User: The target is cytochrome C biogenesis protein CcdA.

Target sequence: MDKPGYVVILVTASGQAEAERIRKALLEQRRAACVNIVPGVNSAYWWQGNLESGEETLLMIKTRTSQIDEIVSLVKQVDSYTVPEIIALPIIGGNPDYLAWVDREVI

Starting minibinder: GVDLSRFSEPVQAAFRELEALAREVERDAGLRIEADAVKTKQSGRAKFRFFVYAADGRFLLVASAEVDDDGRDVPLPQLYSLDEVREILEALR

Co-folded model of the target and the binder:
């Protein structure tokens, strides 16, 4: 590839402790350069024909596009969902010094 | 410890077998293994999770399996079978 792509991966965890386990695993394996945890997410979603709701915790994971599959695999091992919310959004631009740092910190 | 009271007896038995192995591996390899069982939010099935750390607290790996009420593997992408979890733990000895 001529230039690596960057993504923010959004993951919804059941709570703070689970989010922290995910963050620790991602950072210590160098799968991500930065992981933010945002508590207090009020969620509603359809499941088996029923509208379910609850409070969740959001992770914002900054990394290279090449890490998406491995991050999905790791999150599936950790989280308490059968179908975890894991989606990647492309970073279409930004501070080049920051993105270069992301590239250097990720394997 | 782990509160297994909300799971069926076969699920509890399956977890305790792997948990006992995890305690042996901790002793033999000098690792720290955090084992738990959670009821998954969508399916309500049991998910066994084994978080493995070095003695200094560094994260090494996680191995997880989901089981039905009879304590049998539910085949899910990116998760392990009970036998694979056992093999992963044994390999750490």
């Amino acid at each position: 590839m001529d230039k690596p792509g960057y993504v923010v991966i959004l993951v919804t965890a059941s709570g703070q402790a689970e989010a922290e386990r995910i963050r620790k695993a991602l950072l210590e394996q160098r799968r991500a350069a930065c992981v933010n945890i945002v508590p207090g997410v009020n969620s509603a979603y359809w499941w088996q024909g029923n509208l379910e709701s609850g409070e969740e915790t959001l992770l914002m994971i900054k990394t290279r596009t090449s890490q998406i599959d491995e991050i999905v695999s790791l999150v599936k091992q950790v989280d308490s969902y059968t179908v975890p919310e894991i989606i990647a959004l492309p970073i279409i631009g930004g501070n080049p010094d920051y993105l270069a740092w992301v590239d250097r910190e990720v394997i | 410890g782990v509160d297994l009271s909300r799971f069926s007896e076969p699920v509890q038995a399956a977890f305790r077998e792997l948990e006992a192995l995890a305690r042996e591996v901790e002793r033999d390899a000098g690792l720290r293994i955090e084992a738990d069982a959670v009821k998954t939010k969508q399916s309500g099935r049991a998910k066994f999770r084994f978080f493995v750390y070095a003695a200094d607290g560094r994260f090494l790996l996680v191995a997880s399996a989901e089981v039905d009420d009879d304590g049998r593997d539910v085949p899910l992408p990116q998760l392990y079978s009970l036998d694979e979890v056992r093999e992963i733990l044994e390999a750490l000895r």

Expert: All structures and binding effects described here come from computational prediction, not laboratory measurement.

User: What does D36W+S43L+G57Y do to the starting reference?

Expert: Binder Asp36 forms a salt bridge with target Arg21, while Ser43 and the Gly57 backbone hydrogen-bond to target Thr82 and Lys24. The candidate is predicted to be severely damaging. No reliable pose emerges, perhaps because three bulky side chains disrupt polar contacts.

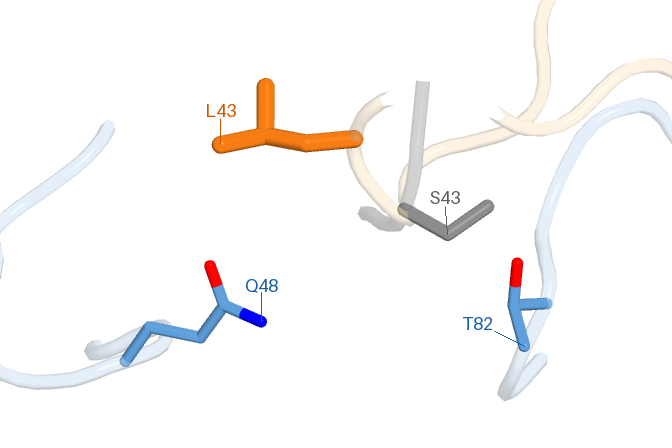
S43L overlaid on the reference pose near target Gln48 and Thr82, with the old side chain gray, the new orange and target residues blue. The close-ups each come from a single predicted structure, whose polar contacts are dashed; some don't hold up in repeat predictions, and the text doesn't count them.

User: And E34Q+S43A+L79Q?

Expert: Binder Glu34 pairs with target Arg21, Ser43 bonds to target Thr82, and Leu79 rests against target Gln77. The substitutions are predicted to be tolerated, and the reference stays. Gln34 hydrogen-bonds to that arginine, while Ala43 and Gln79 only graze their partners. New hydrogen bonds to target Lys76 and Gln77 may compensate.

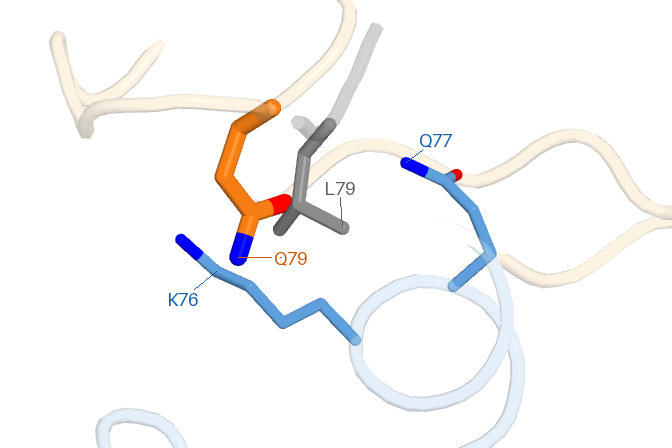
L79Q beside target Lys76 and Gln77.

User: What about E34D+S43D+A65S?

Expert: Binder Glu34 and Ser43 engage target Arg21 and Thr82; Ala65 has no stable contact. Predicted affinity increases, making this the reference. Asp34 keeps the salt bridge, and Asp43 adds packing and a backbone hydrogen bond with target Thr82. A better-seated loop may outweigh contacts lost elsewhere, though no substitution is isolated.

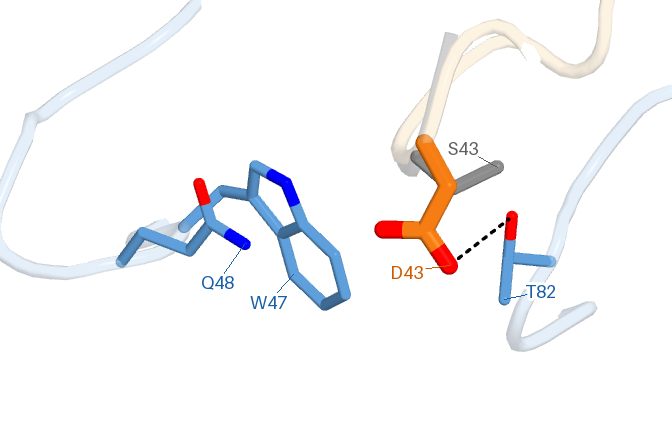
S43D with target Trp47, Gln48 and Thr82.

User: How does D34Y+D43H+F51E fare?

Expert: It replaces both new aspartates and binder Phe51, which lies against target Arg21 and Val78. The modelled interface deteriorates sharply, leaving no dependable pose. Losing a salt bridge and placing charge against valine are plausible causes.

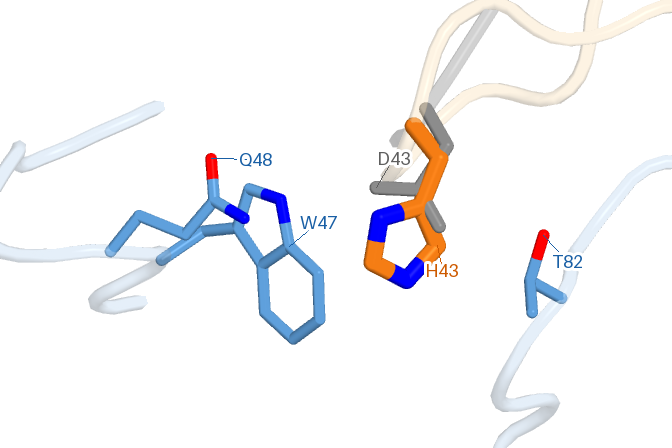
D43H near target Trp47, Gln48 and Thr82.

User: What happens with Q42K+F59Y+L60K?

Expert: Binder Gln42 engages target Trp47, Thr82 and Val83. Phe59 covers target Lys24, Ala25, Glu28, Gln29 and Leu74, and Leu60's backbone bonds to target Gln29. Predicted affinity is essentially unchanged, so the reference stands. Lys42 retains only tryptophan packing and Lys60 loses the bond, but Tyr59 preserves most contacts, suggesting either ring suits this helical surface.

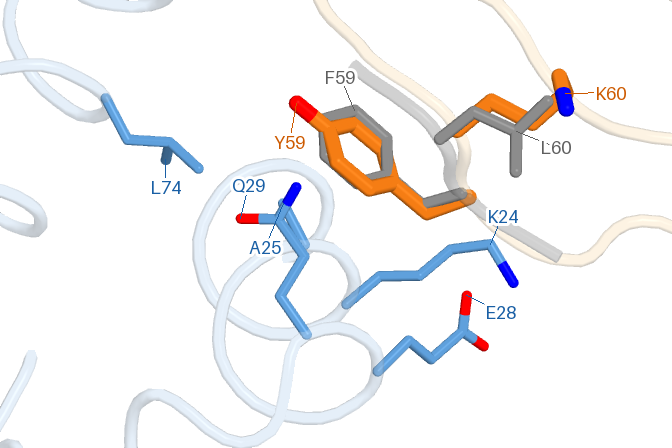
F59Y+L60K with target Lys24, Ala25, Glu28, Gln29 and Leu74.

User: And K39E+F59V+Q78G?

Expert: Binder Lys39 grazes target Ser80, Phe59 covers that helical patch, and Gln78 leans on target Ser73 and Lys76. This is a poorer predicted binder. Glu39 stays peripheral, Val59's packing shrinks to target Lys24 and Ala25, and Gly78 keeps only a backbone bond. Reduced surface coverage may be responsible.

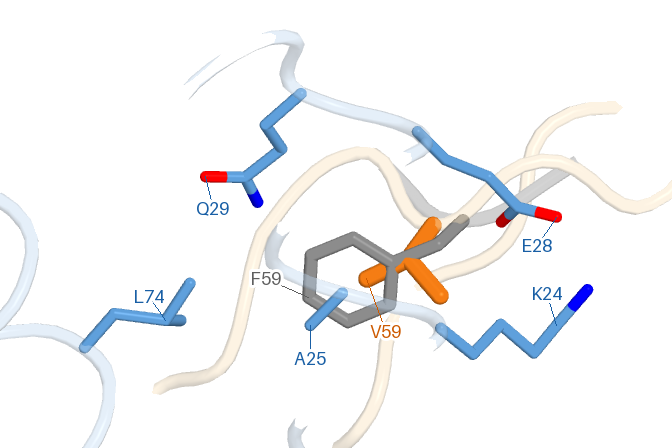
F59V near target Lys24, Ala25, Glu28, Gln29 and Leu74.

User: What does D34G+F59I do?

Expert: Binder Asp34 pairs with target Arg21, and Phe59 spans the helical patch. Predicted affinity decreases steeply, with no credible pose. Glycine removes a charge and may loosen the strand, while isoleucine probably covers less than a ring.

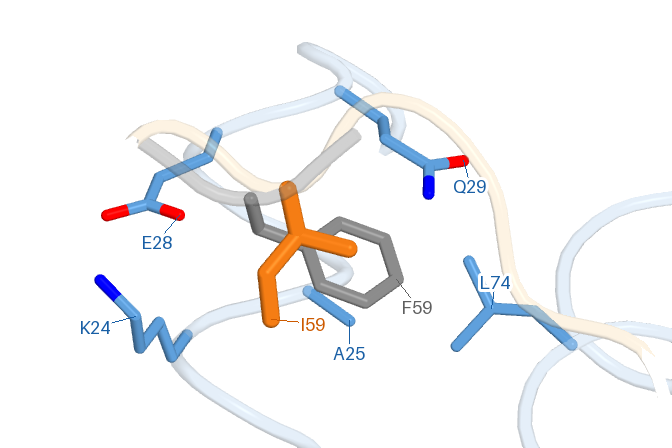
F59I beside target Lys24, Ala25, Glu28, Gln29 and Leu74.

User: How about D28A+A63F?

Expert: Binder Asp28, in the first helix, has no lasting target contact, and Ala63, in the third strand, skims target Gln77. The pair is predicted to be advantageous and joins the reference. Neither new residue gains a contact, so the contacts leave this unexplained.

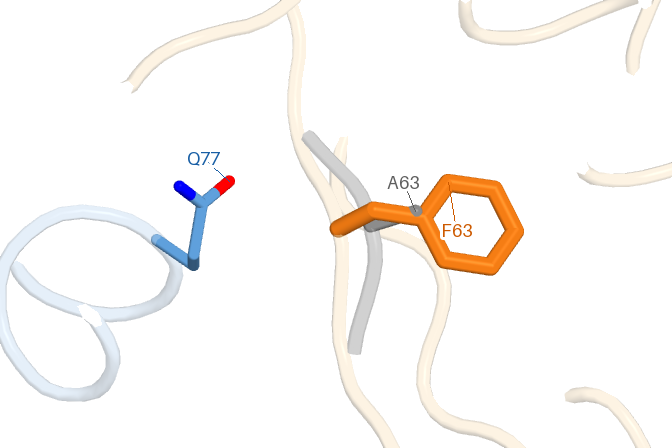
A63F near target Gln77.

User: And F51V+V62K?

Expert: Binder Phe51 and Val62, on neighboring strands, both touch target Val78, along with target Arg21 and Gln77 respectively. The candidate is a far poorer predicted binder. It lacks a reliable pose, possibly because shrinking one side chain and charging the other spoils a hydrophobic cluster.

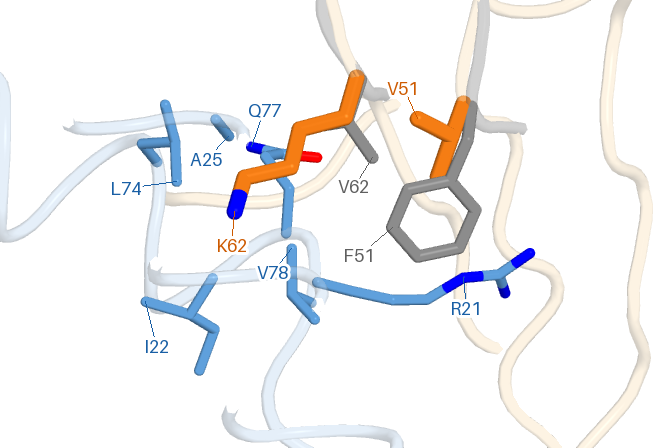
F51V+V62K overlaid on the reference pose, with target Arg21, Ile22, Ala25, Leu74, Gln77 and Val78.

User: What follows from R6Q+R45Y+Q78G?

Expert: Binder Arg6 has no stable contact, Arg45 brushes target Thr82, and Gln78 rests on target Lys76. The modelled interface improves, giving a new reference. Gln6 and Tyr45 make no persistent contacts, Gly78 keeps its backbone bond to target Gln77, and binder Pro77 gains one to target Lys76. Glycine may help the loop settle, but Q78G also appears in a poorer candidate, so credit is uncertain.

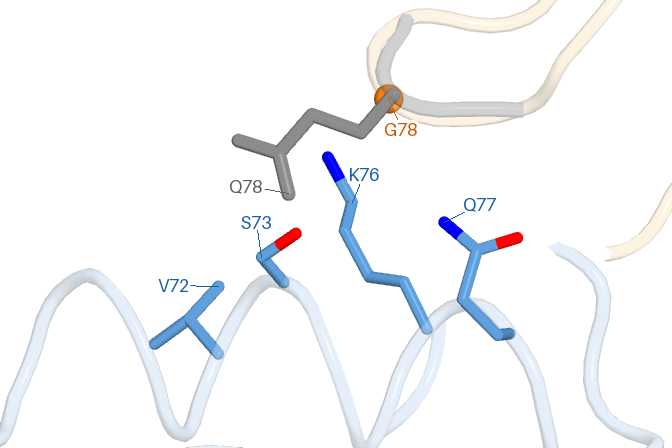
Q78G with target Val72, Ser73, Lys76 and Gln77.

User: What about Q42I+V62H+E66N?

Expert: Binder Gln42 hydrogen-bonds to the target backbone at Thr82 and Val83, Val62 meets target Gln77 and Val78, and Glu66 skims target Thr82. The combination is predicted to be highly damaging, and no trustworthy pose results. Isoleucine cannot make glutamine's side-chain bonds, and histidine may fit valine's site badly.

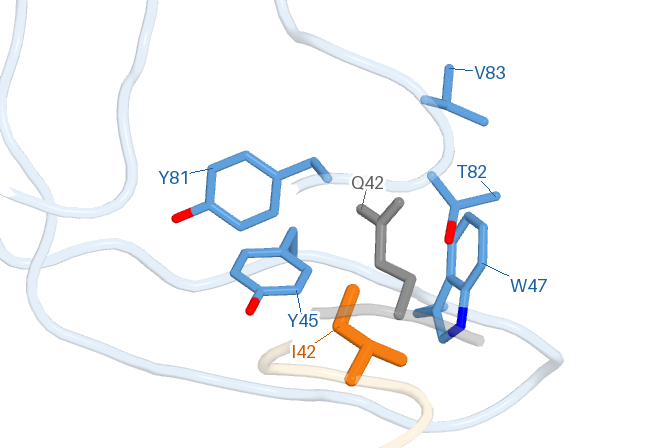
Q42I among target Tyr45, Trp47, Tyr81, Thr82 and Val83.

User: And K41Y+G78S+L79E?

Expert: In the binder's loops, Lys41 contacts target Ser80 and Tyr81, while Gly78 and Leu79 hold target Gln77. Predicted affinity decreases greatly. Tyr41 gains contacts, but binder Gln42 loses bonds to target Trp47 and Val83, Ser78 disengages, and Glu79 makes only glancing contact. Those losses probably outweigh the added packing.

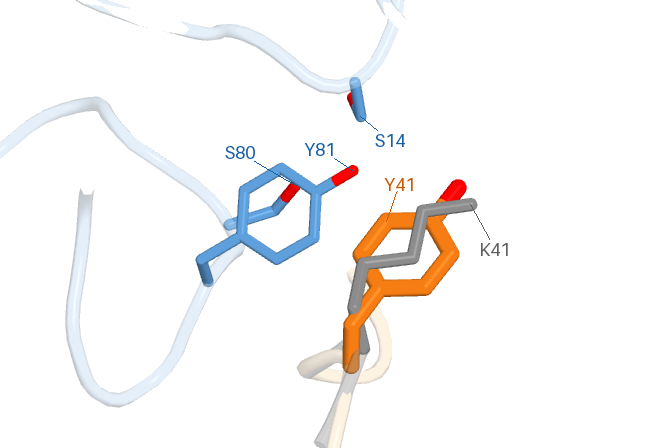
K41Y beside target Ser14, Ser80 and Tyr81.

User: How does K39N+R49H+F51W compare?

Expert: Binder Lys39 grazes target Ser80, Arg49 forms a salt bridge with target Glu18, and Phe51 sits against target Arg21 and Val78. The modelled interface deteriorates severely. Asn39 disengages, His49 lacks the salt bridge, and Trp51 keeps both partners while binder Val62 loses target Gln77. Lost charge pairing and crowding could both contribute.

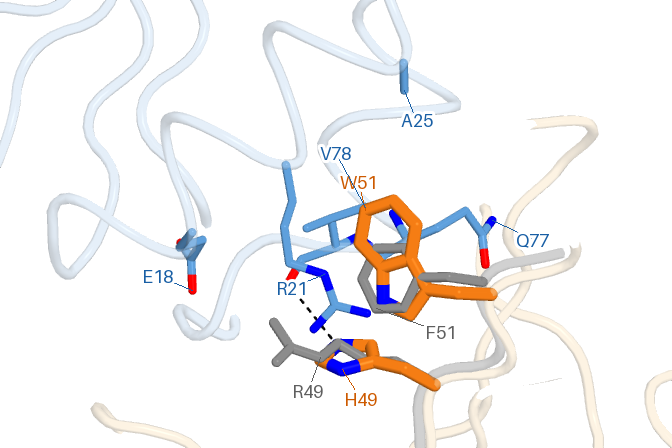
R49H+F51W with target Glu18, Arg21, Ala25, Gln77 and Val78.

User: What of D73P+V85I?

Expert: Neither Asp73, in a binder loop, nor Val85, in its second helix, consistently touches the target. The pair is predicted to be tolerated, leaving the reference unchanged. The new residues also stay clear, which probably explains it.

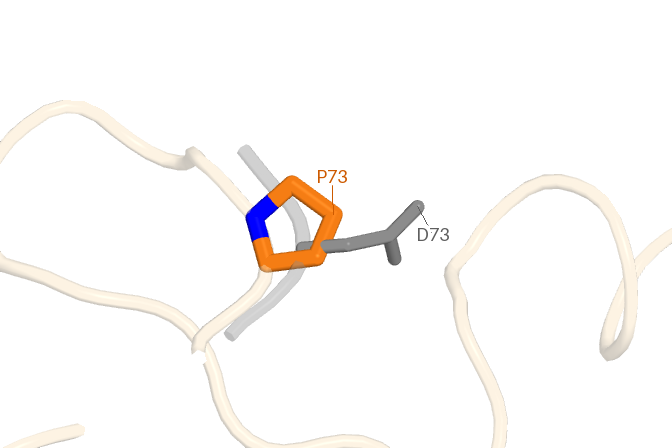
D73P, with no target residue close enough to show.

User: And F51W+L61K+L79Q?

Expert: Binder Phe51 meets target Arg21 and Val78, Leu61 has no regular partner, and Leu79 touches target Gln77. A poorer predicted binder results. Trp51 keeps its partners, Lys61 stays clear and Gln79 touches only lightly. Binder Val62 again loses target Gln77, hinting that tryptophan crowds its neighbor, though L61K may also matter.

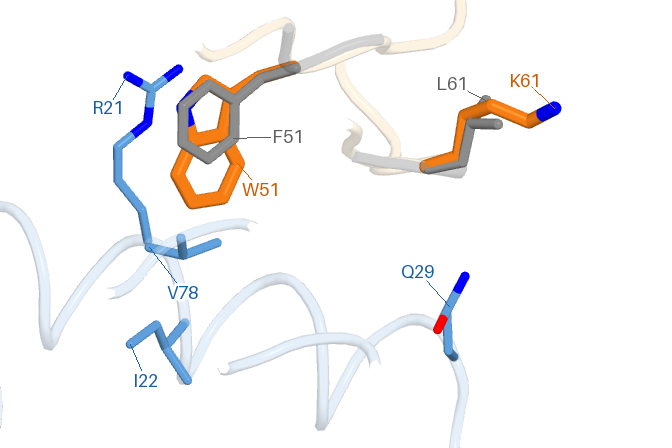
F51W+L61K near target Arg21, Ile22, Gln29 and Val78.

User: What does T40E+F63L do?

Expert: Binder Thr40 lightly touches target Ser80 and Thr82, and Phe63 skims target Gln77. Predicted affinity decreases sharply. Glu40 gains packing on target Tyr81 and Thr82 and hydrogen bonds to the latter, while Leu63 remains marginal, so the contacts do not explain the decline.

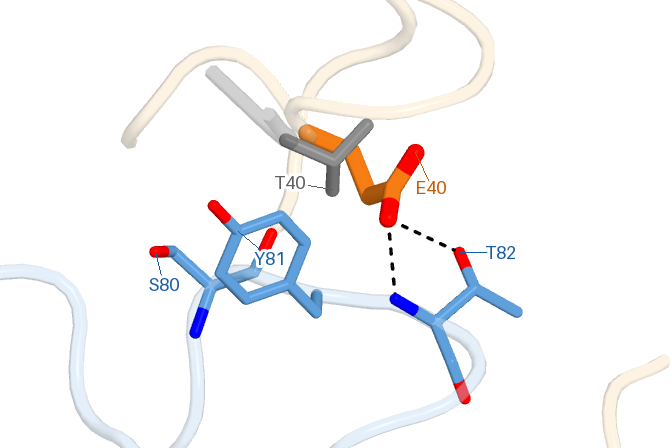
T40E beside target Ser80, Tyr81 and Thr82.

User: Which design is best overall?

Expert: The reference carrying R6Q+D28A+E34D+S43D+R45Y+A63F+A65S+Q78G, a far better predicted binder than the start, with a confidently modelled interface.

Its sequence: GVDLSQFSEPVQAAFRELEALAREVERAAGLRIDADAVKTKQDGYAKFRFFVYAADGRFLLVFSSEVDDDGRDVPLPGLYSLDEVREILEALR

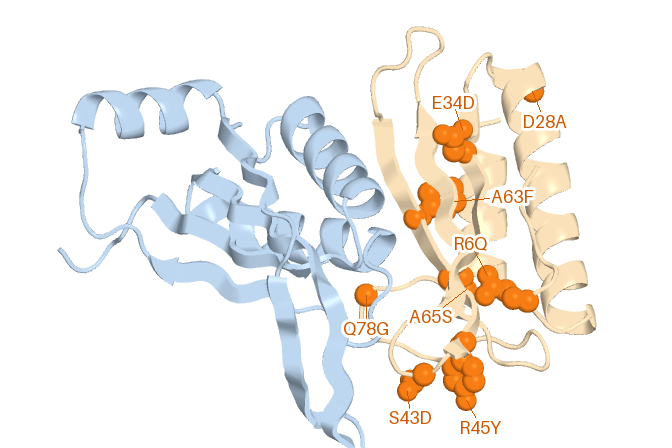
The final complex, with the target pale blue, the binder pale orange and substituted side chains as orange spheres.

User: What does this target want from a binder?

Expert: The predictions favor acidic residues at binder positions 34 and 36 facing target Arg21, and arginine at 49 facing target Glu18. They favor binder Phe51 and Val62 around target Val78, and an aromatic ring at 59 across the target helix from Lys24 to Gln29. In the binder's loops, Gln42 and Asp43 suit the target region around Trp47 and Thr82, while Gly78 and Leu79 suit target Gln77.

They disfavor charge at 51 or 62, resizing Phe51, branched aliphatic residues at 59, and bulk at 43. Each preference is inferred from combined substitutions, and extra contacts alone do not guarantee higher predicted affinity.